Antibody Fv variants against Serratia H-NS/StpA-binding protein 2

The target was H-NS/StpA-binding protein 2 from Serratia: MTSTIDYLMTFRKCSSLDSLEKVYDKLNYSLTDDNEMSNMYRAADHRRAELVSGKLFDLGRVPKSLWAQVL

The starting Fv, numbered sequentially along its heavy (H:) and light (L:) chains, was: VH: QVQLVQSGAEVKKPGASVKVSCKAFGYTMNHSDIHWVRQAPGQGLEWVGWIKQFFGKTNYAQKFQGRVTMTRDTSISTAYMELSRLRSDDTAVYYCARFKGNSKKLDIWGQGTMVTVSS VL: DIQMTQSPSSVSASVGDRVTIACRASESISNYLNWYQQRPGKAPQLLIYAASNLQSGVPSRFSGSGSGTDFTLTINSLQPEDFATYYCQQNKNDPYTFGGGTKLEIK

Backbone model:
Amino acid sequence: MTSTIDYLMTFRKCSSLDSLEKVYDKLNYSLTDDNEMSNMYRAADHRRAELVSGKLFDLGRVPKSLWAQVL
Amino acid sequence: QVQLVQSGAEVKKPGASVKVSCKAFGYTMNHSDIHWVRQAPGQGLEWVGWIKQFFGKTNYAQKFQGRVTMTRDTSISTAYMELSRLRSDDTAVYYCARFKGNSKKLDIWGQGTMVTVSS
Amino acid sequence: DIQMTQSPSSVSASVGDRVTIACRASESISNYLNWYQQRPGKAPQLLIYAASNLQSGVPSRFSGSGSGTDFTLTINSLQPEDFATYYCQQNKNDPYTFGGGTKLEIK
Repeated sequence: MTSTIDYLMTFRKCSSLDSLEKVYDKLNYSLTDDNEMSNMYRAADHRRAELVSGKLFDLGRVPKSLWAQVL
Repeated sequence: QVQLVQSGAEVKKPGASVKVSCKAFGYTMNHSDIHWVRQAPGQGLEWVGWIKQFFGKTNYAQKFQGRVTMTRDTSISTAYMELSRLRSDDTAVYYCARFKGNSKKLDIWGQGTMVTVSS
Repeated sequence: DIQMTQSPSSVSASVGDRVTIACRASESISNYLNWYQQRPGKAPQLLIYAASNLQSGVPSRFSGSGSGTDFTLTINSLQPEDFATYYCQQNKNDPYTFGGGTKLEIK
């Protein structure tokens, strides 16, 4: 099962809201497992917030708010 | 429990506007789409449009284009439909419903909001 | 726009009967068709999605079939609580149009 962190790294390849929307919509139409969809949604929330802020992030670093997915 | 709760009945005069709210309980609305469907008295179901909650995109049936506006406030899990320049044939029950993109279904419906347009 | 034609517009049947309701699309919609039940004074409820998949909690006496342009909803062994109006809806393309409805009356 693909984790929230795995989805975040996938979404971090998107450098704009438009590209994020396309990847998000594709996954939202194709995923069937509720737990995997929940992981994807958490990652999408985080990545949208990153893009809206306009700040540079360490795109390889796991954010503190998602540490539950690592532990 | 998962449910959609809509605002109360409205009585309007021709030419006015109405704004119906649709609040989600038991789930986070920001990743589902909301469809709006209406039903005139004694008539069938008519699709009005949808709003995607996450990015805010909308699409409306052609007959409502220019008169309907769908918005959302994800911080309070609420979607809105506003219909302007009301006419008597806009009298209907207006439903919101949750659309599940991966199975393409309207699985949870609000209780409906009666909008009556009369002079 | 994709037009959805539903027939019959009404049907009267007895408890225990088998009832079939038809829905036809004006162009191919593959299996992108849902069925809804609406009891008097109530919001619609989903019965079947993707032409043939039974929604959770829906009795097995309901079934759907078809693809392309011609679809059917079948109710086996009709029960008193099945008195309602039934709608098909296509969800292939916007606008997501509904059929005109079929009112099922129990004798």

Every structure and effect on binding described here was computed, not measured.

1. H:F54L/H:F55S/H:N102P/L:Y96K ranked far worse than the start and could not be placed reliably on the target. In the start, the CDR-H2 rings H:F54 and H:F55 flanked target Y24, while H:N102 formed a main-chain hydrogen bond with target N28. Losing both rings and the backbone NH at H:102 could all have hurt, though no change was isolated.

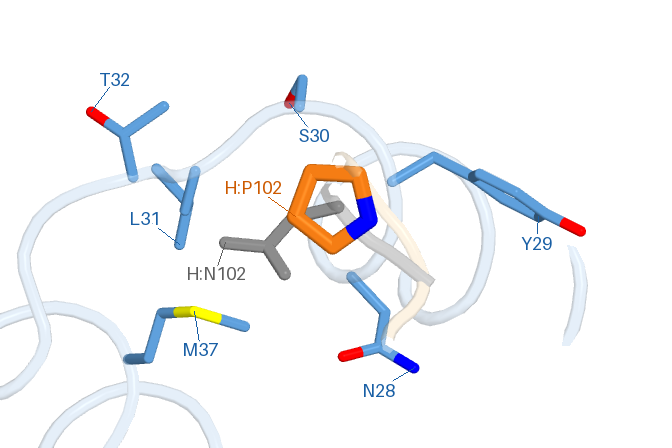
H:N102P overlaid on the earlier pose, with the old side chain gray, the new one orange and target residues, including N28, L31 and M37, blue. These views use one predicted model apiece and draw its polar contacts as dashes; only those that persist from model to model count as bonds in the text.

2. H:N30K/H:K57R/H:G101P/H:K104R ranked better and became the incumbent. H:K30 replaced a hydrogen bond to target D45 with a salt bridge, and H:R57 added one to target E21. In CDR-H3, H:P101 rested against target N28 and Y29, which glycine had only grazed, and H:R104 kept the Y29 contact. Charge pairing and a stiffer loop may both have helped.

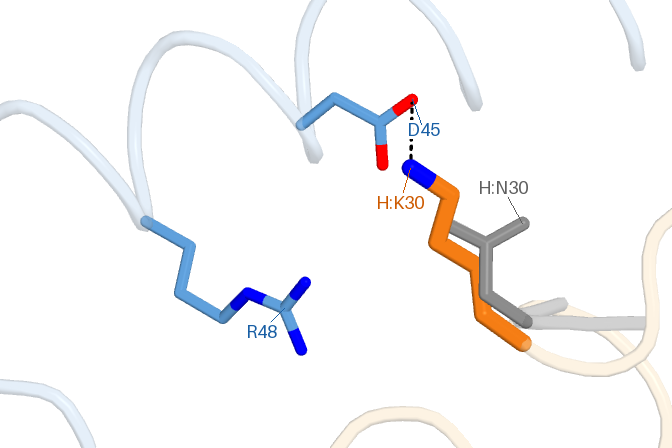
H:N30K beside target D45 and R48.

3. H:D33P/H:F54L/H:R57L/H:R104E was a much poorer predicted binder than the incumbent, with no dependable pose. It gave up the H:F54 ring, which had lain against target Y24, A44, D45 and R48, and the charge paired with target E21. Either loss might have unseated CDR-H2.

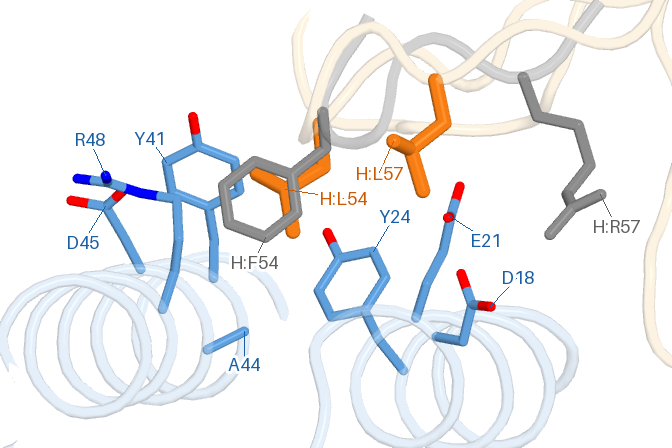
H:F54L and H:R57L with target E21, Y24, D45 and R48.

4. H:H31L/H:F55K/H:F99W/L:Y96W ranked far lower. Leucine could not reproduce the side-chain hydrogen bonding of H:H31 to target Y24 and D45, although its backbone bonded to Y24. H:K55 reached target D18 but left L20 and Y24. The pose moved and neither tryptophan found a lasting partner, so the contact of H:F99 with target Y29 went too.

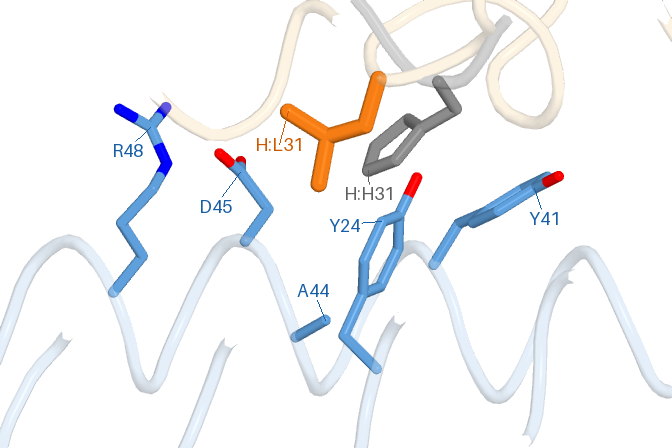
H:H31L among target Y24, Y41, A44 and D45.

5. H:H31I/H:F54W/H:F55N/H:R57P was expected to reduce affinity sharply. No trustworthy complex emerged, so only the old contacts offered clues. Isoleucine lacked the polar ring that had bonded to target Y24 and D45, asparagine was a poor match for target L20, and proline had no charge for target E21.

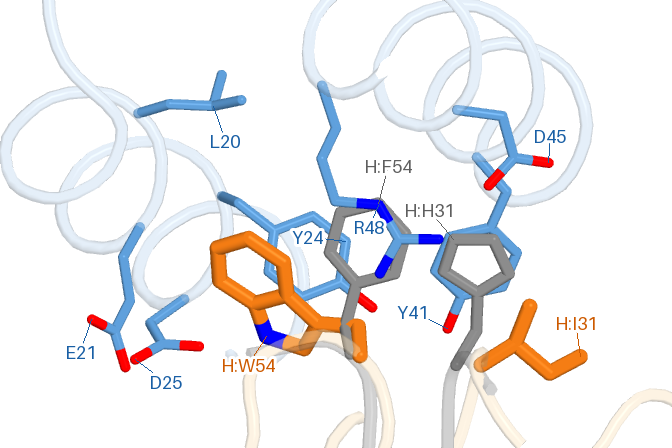
H:F54W and H:H31I overlaid on the earlier pose near target Y24, Y41, D45 and R48.

6. The mutant H:M29S/H:F55S/H:P101I/H:R104K ranked much worse. H:S55 hydrogen-bonded to target E21 but no longer covered L20 and Y24. CDR-H3 largely let go of target Y29 and lost its main-chain bond to N28, so two patches seem to have weakened together. Neither residue at H:29 held a target contact.

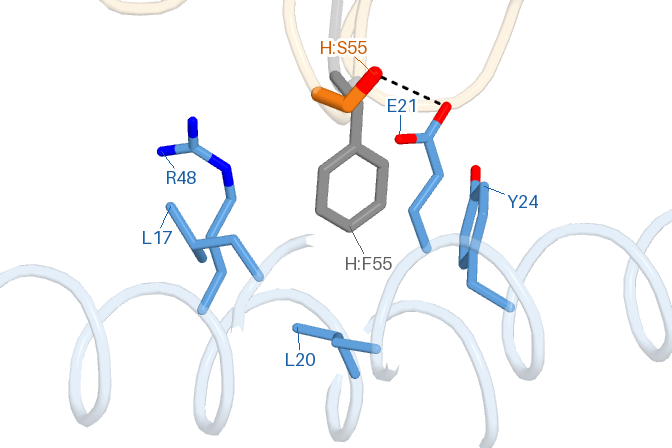
H:F55S facing target L20, E21 and Y24.

7. H:F55M/H:P101N was a far poorer predicted binder. Methionine touched target L17, L20, E21 and R48 but missed Y24, and H:N101 only brushed target N28 and Y29. The Fv shifted, parting H:H31 from target Y24 and breaking the H:K30 salt bridge. More flexible residues apparently held the pose less well than the two rings.

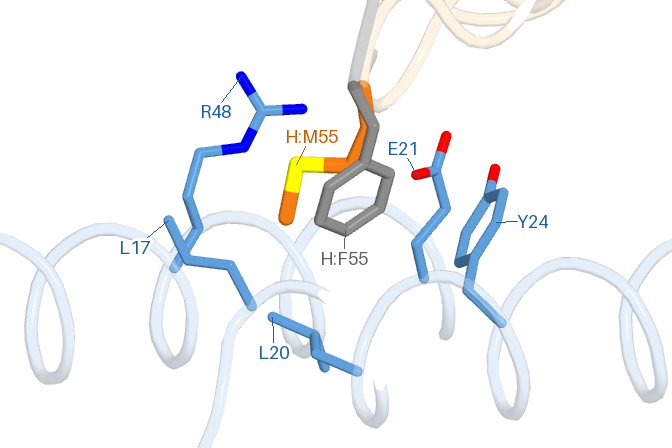
H:F55M with target L17, L20, E21, Y24 and R48.

8. H:F54M/L:Y96F ranked lower than the incumbent. H:M54 kept most of the ring's contacts, including the backbone hydrogen bond to target R48, but lost target A44, and H:H31 disengaged from target Y24. The light-chain residue lost only a glancing contact with target Y29. Methionine looked like a partial substitute for phenylalanine, though it was not tested alone.

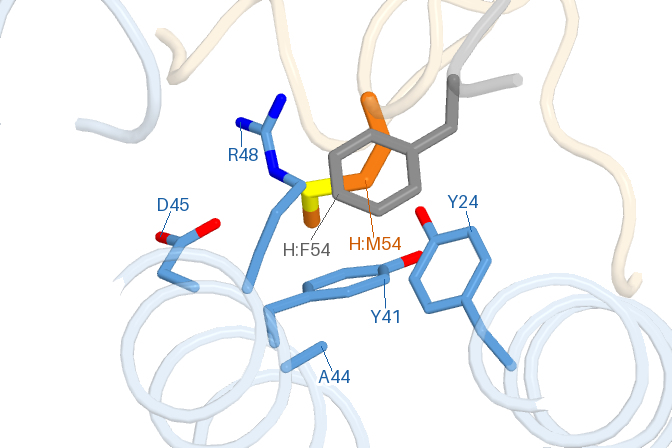
H:F54M near target Y24, A44, D45 and R48.

9. With H:R57Y/H:F99K/H:N102Q/H:R104M, the Fv ranked far worse and had no well-defined pose. The changes removed the charge facing target E21 and altered three CDR-H3 residues that had met target N28, Y29 and M37. Their separate costs could not be resolved.

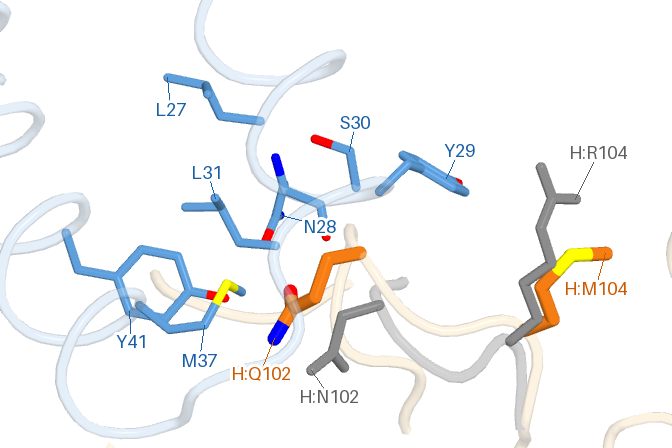
H:N102Q and H:R104M overlaid on the earlier pose beside target N28, Y29 and M37.

10. The single change H:F55R was expected to reduce affinity. Arginine formed salt bridges with target D18 and E21 but abandoned L20 and Y24, and neighbouring H:F54 slipped off target D45. Despite the acidic surroundings, covering the nonpolar patch seemed worth more here than pairing charges.

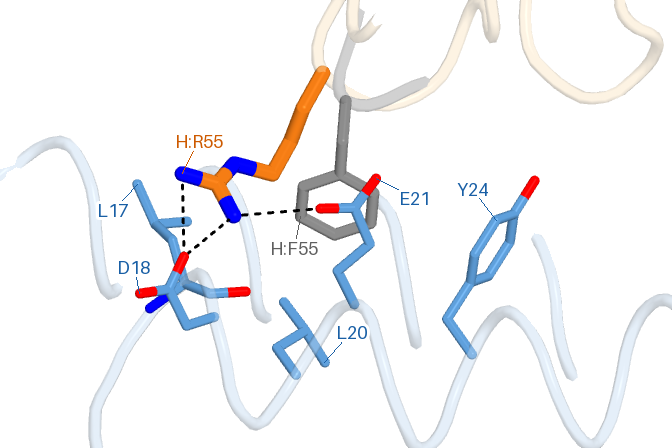
H:F55R alongside target D18, L20, E21 and Y24.

11. H:F54Q alone ranked far lower. Glutamine still touched target Y24 and R48 and gained a hydrogen bond to D45, but the A44 contact and the backbone bond to R48 disappeared. An amide is costly to strip of water and probably filled this site less well than a phenyl ring.

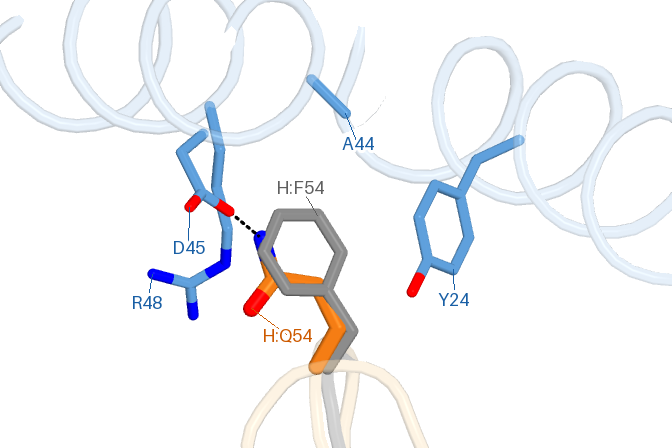
H:F54Q among target Y24, A44, D45 and R48.

12. H:K30R/H:H31V/H:F54V/H:F55N made a much poorer predicted binder, with no convincing placement. H:R30 preserved the positive charge that had faced target D45, so the likelier cause was the removal of three rings around target Y24.

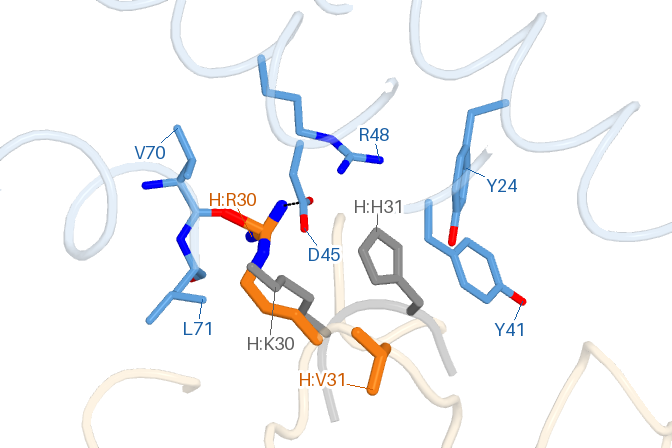
H:K30R and H:H31V with target Y24, Y41 and D45.

13. H:K30N/H:D33N ranked higher and took over as the incumbent. H:30 returned to its starting asparagine, exchanging the salt bridge to target D45 for a hydrogen bond, while H:33 lost a faint contact with target Y29. H:N102 left target M37 and bonded to the backbone of target L31. These contacts did not clearly explain the gain, but removing a negative charge near an acidic surface may have helped.

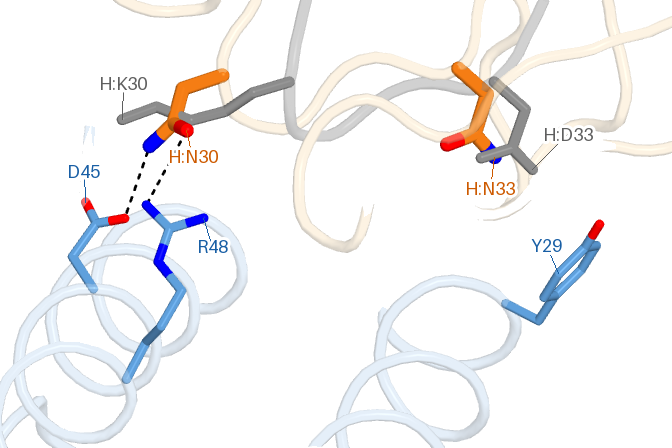
H:K30N and H:D33N with target Y29, D45 and R48.

14. H:H31W/H:F54N was expected to reduce affinity greatly. H:W31 lay against target Y41, R42 and D45, but H:N54 retained only target Y24 of the ring's four partners, and H:N30 lost its bond to target D45. As with glutamine, a polar side chain at H:54 was a plausible culprit.

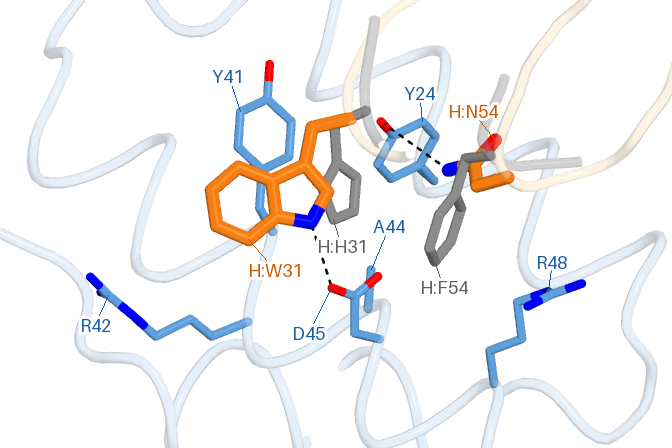
H:H31W and H:F54N near target Y24, Y41, R42 and D45.

15. H:H31P/H:K52L/H:F54L/H:F99L ranked much worse. H:P31 lost the hydrogen bonds to target Y24 and D45, H:L52 the salt bridge to target D25, H:L54 the contact with target R48, and H:L99 that with target Y29. The Fv settled differently, and new salt bridges from H:R57 and H:K100 to target D25 and D34 evidently did not compensate.

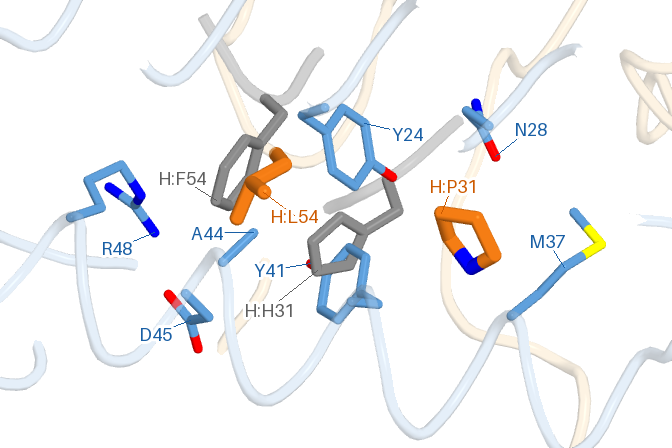
H:F54L and H:H31P beside target Y24, Y41, A44 and D45.

16. H:Q53L was a better predicted binder and became the incumbent. Neither side chain engaged the target consistently, so direct contacts did not explain the result. Lying between H:K52 and H:F54, leucine might have steadied CDR-H2.

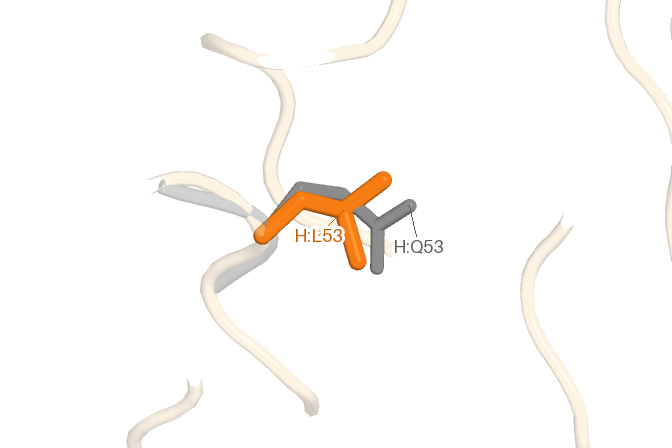
H:Q53L, with no target residue near enough to draw.

The best design overall was mutant 16, which carried H:D33N/H:Q53L/H:K57R/H:G101P/H:K104R and ranked far better than the start, with a confidently predicted interface: VH: QVQLVQSGAEVKKPGASVKVSCKAFGYTMNHSNIHWVRQAPGQGLEWVGWIKLFFGRTNYAQKFQGRVTMTRDTSISTAYMELSRLRSDDTAVYYCARFKPNSRKLDIWGQGTMVTVSS VL: DIQMTQSPSSVSASVGDRVTIACRASESISNYLNWYQQRPGKAPQLLIYAASNLQSGVPSRFSGSGSGTDFTLTINSLQPEDFATYYCQQNKNDPYTFGGGTKLEIK

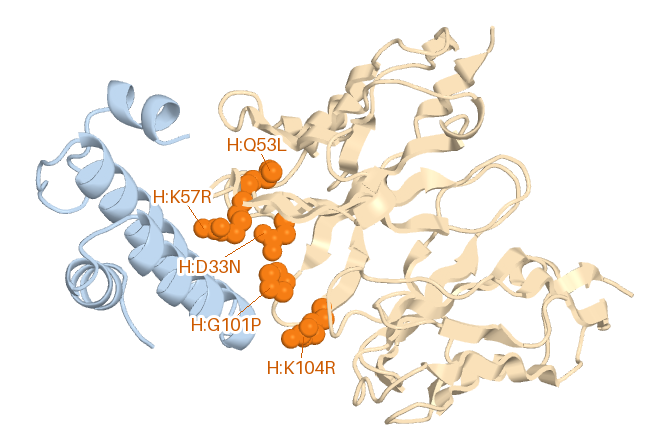
The final complex, with the target pale blue, the binder pale orange and side chains that differ from the start as orange spheres.

The predictions favored a binder that surrounded target Y24 with rings. The firmest evidence was for phenylalanine at H:54 and H:55, where single polar or charged replacements ranked lower despite new hydrogen bonds or salt bridges. Histidine at H:31, bonding to target Y24 and D45, also appeared preferred, though it was only replaced alongside other changes.

Around that core, the favored design offered positive side chains to the target's acids, with H:K52 on D25 and H:R57 on D18 and E21, while a neutral H:N30 sufficed for target D45. H:F99, H:P101 and H:R104 enclosed target Y29, and H:N102 bonded to the nearby target backbone. Away from direct contact, the predictions favored leucine at H:53 and, less certainly, neutral asparagine at H:33. They argued against shrinking the central rings, trading them for polar contacts, or loosening CDR-H3 from target Y29.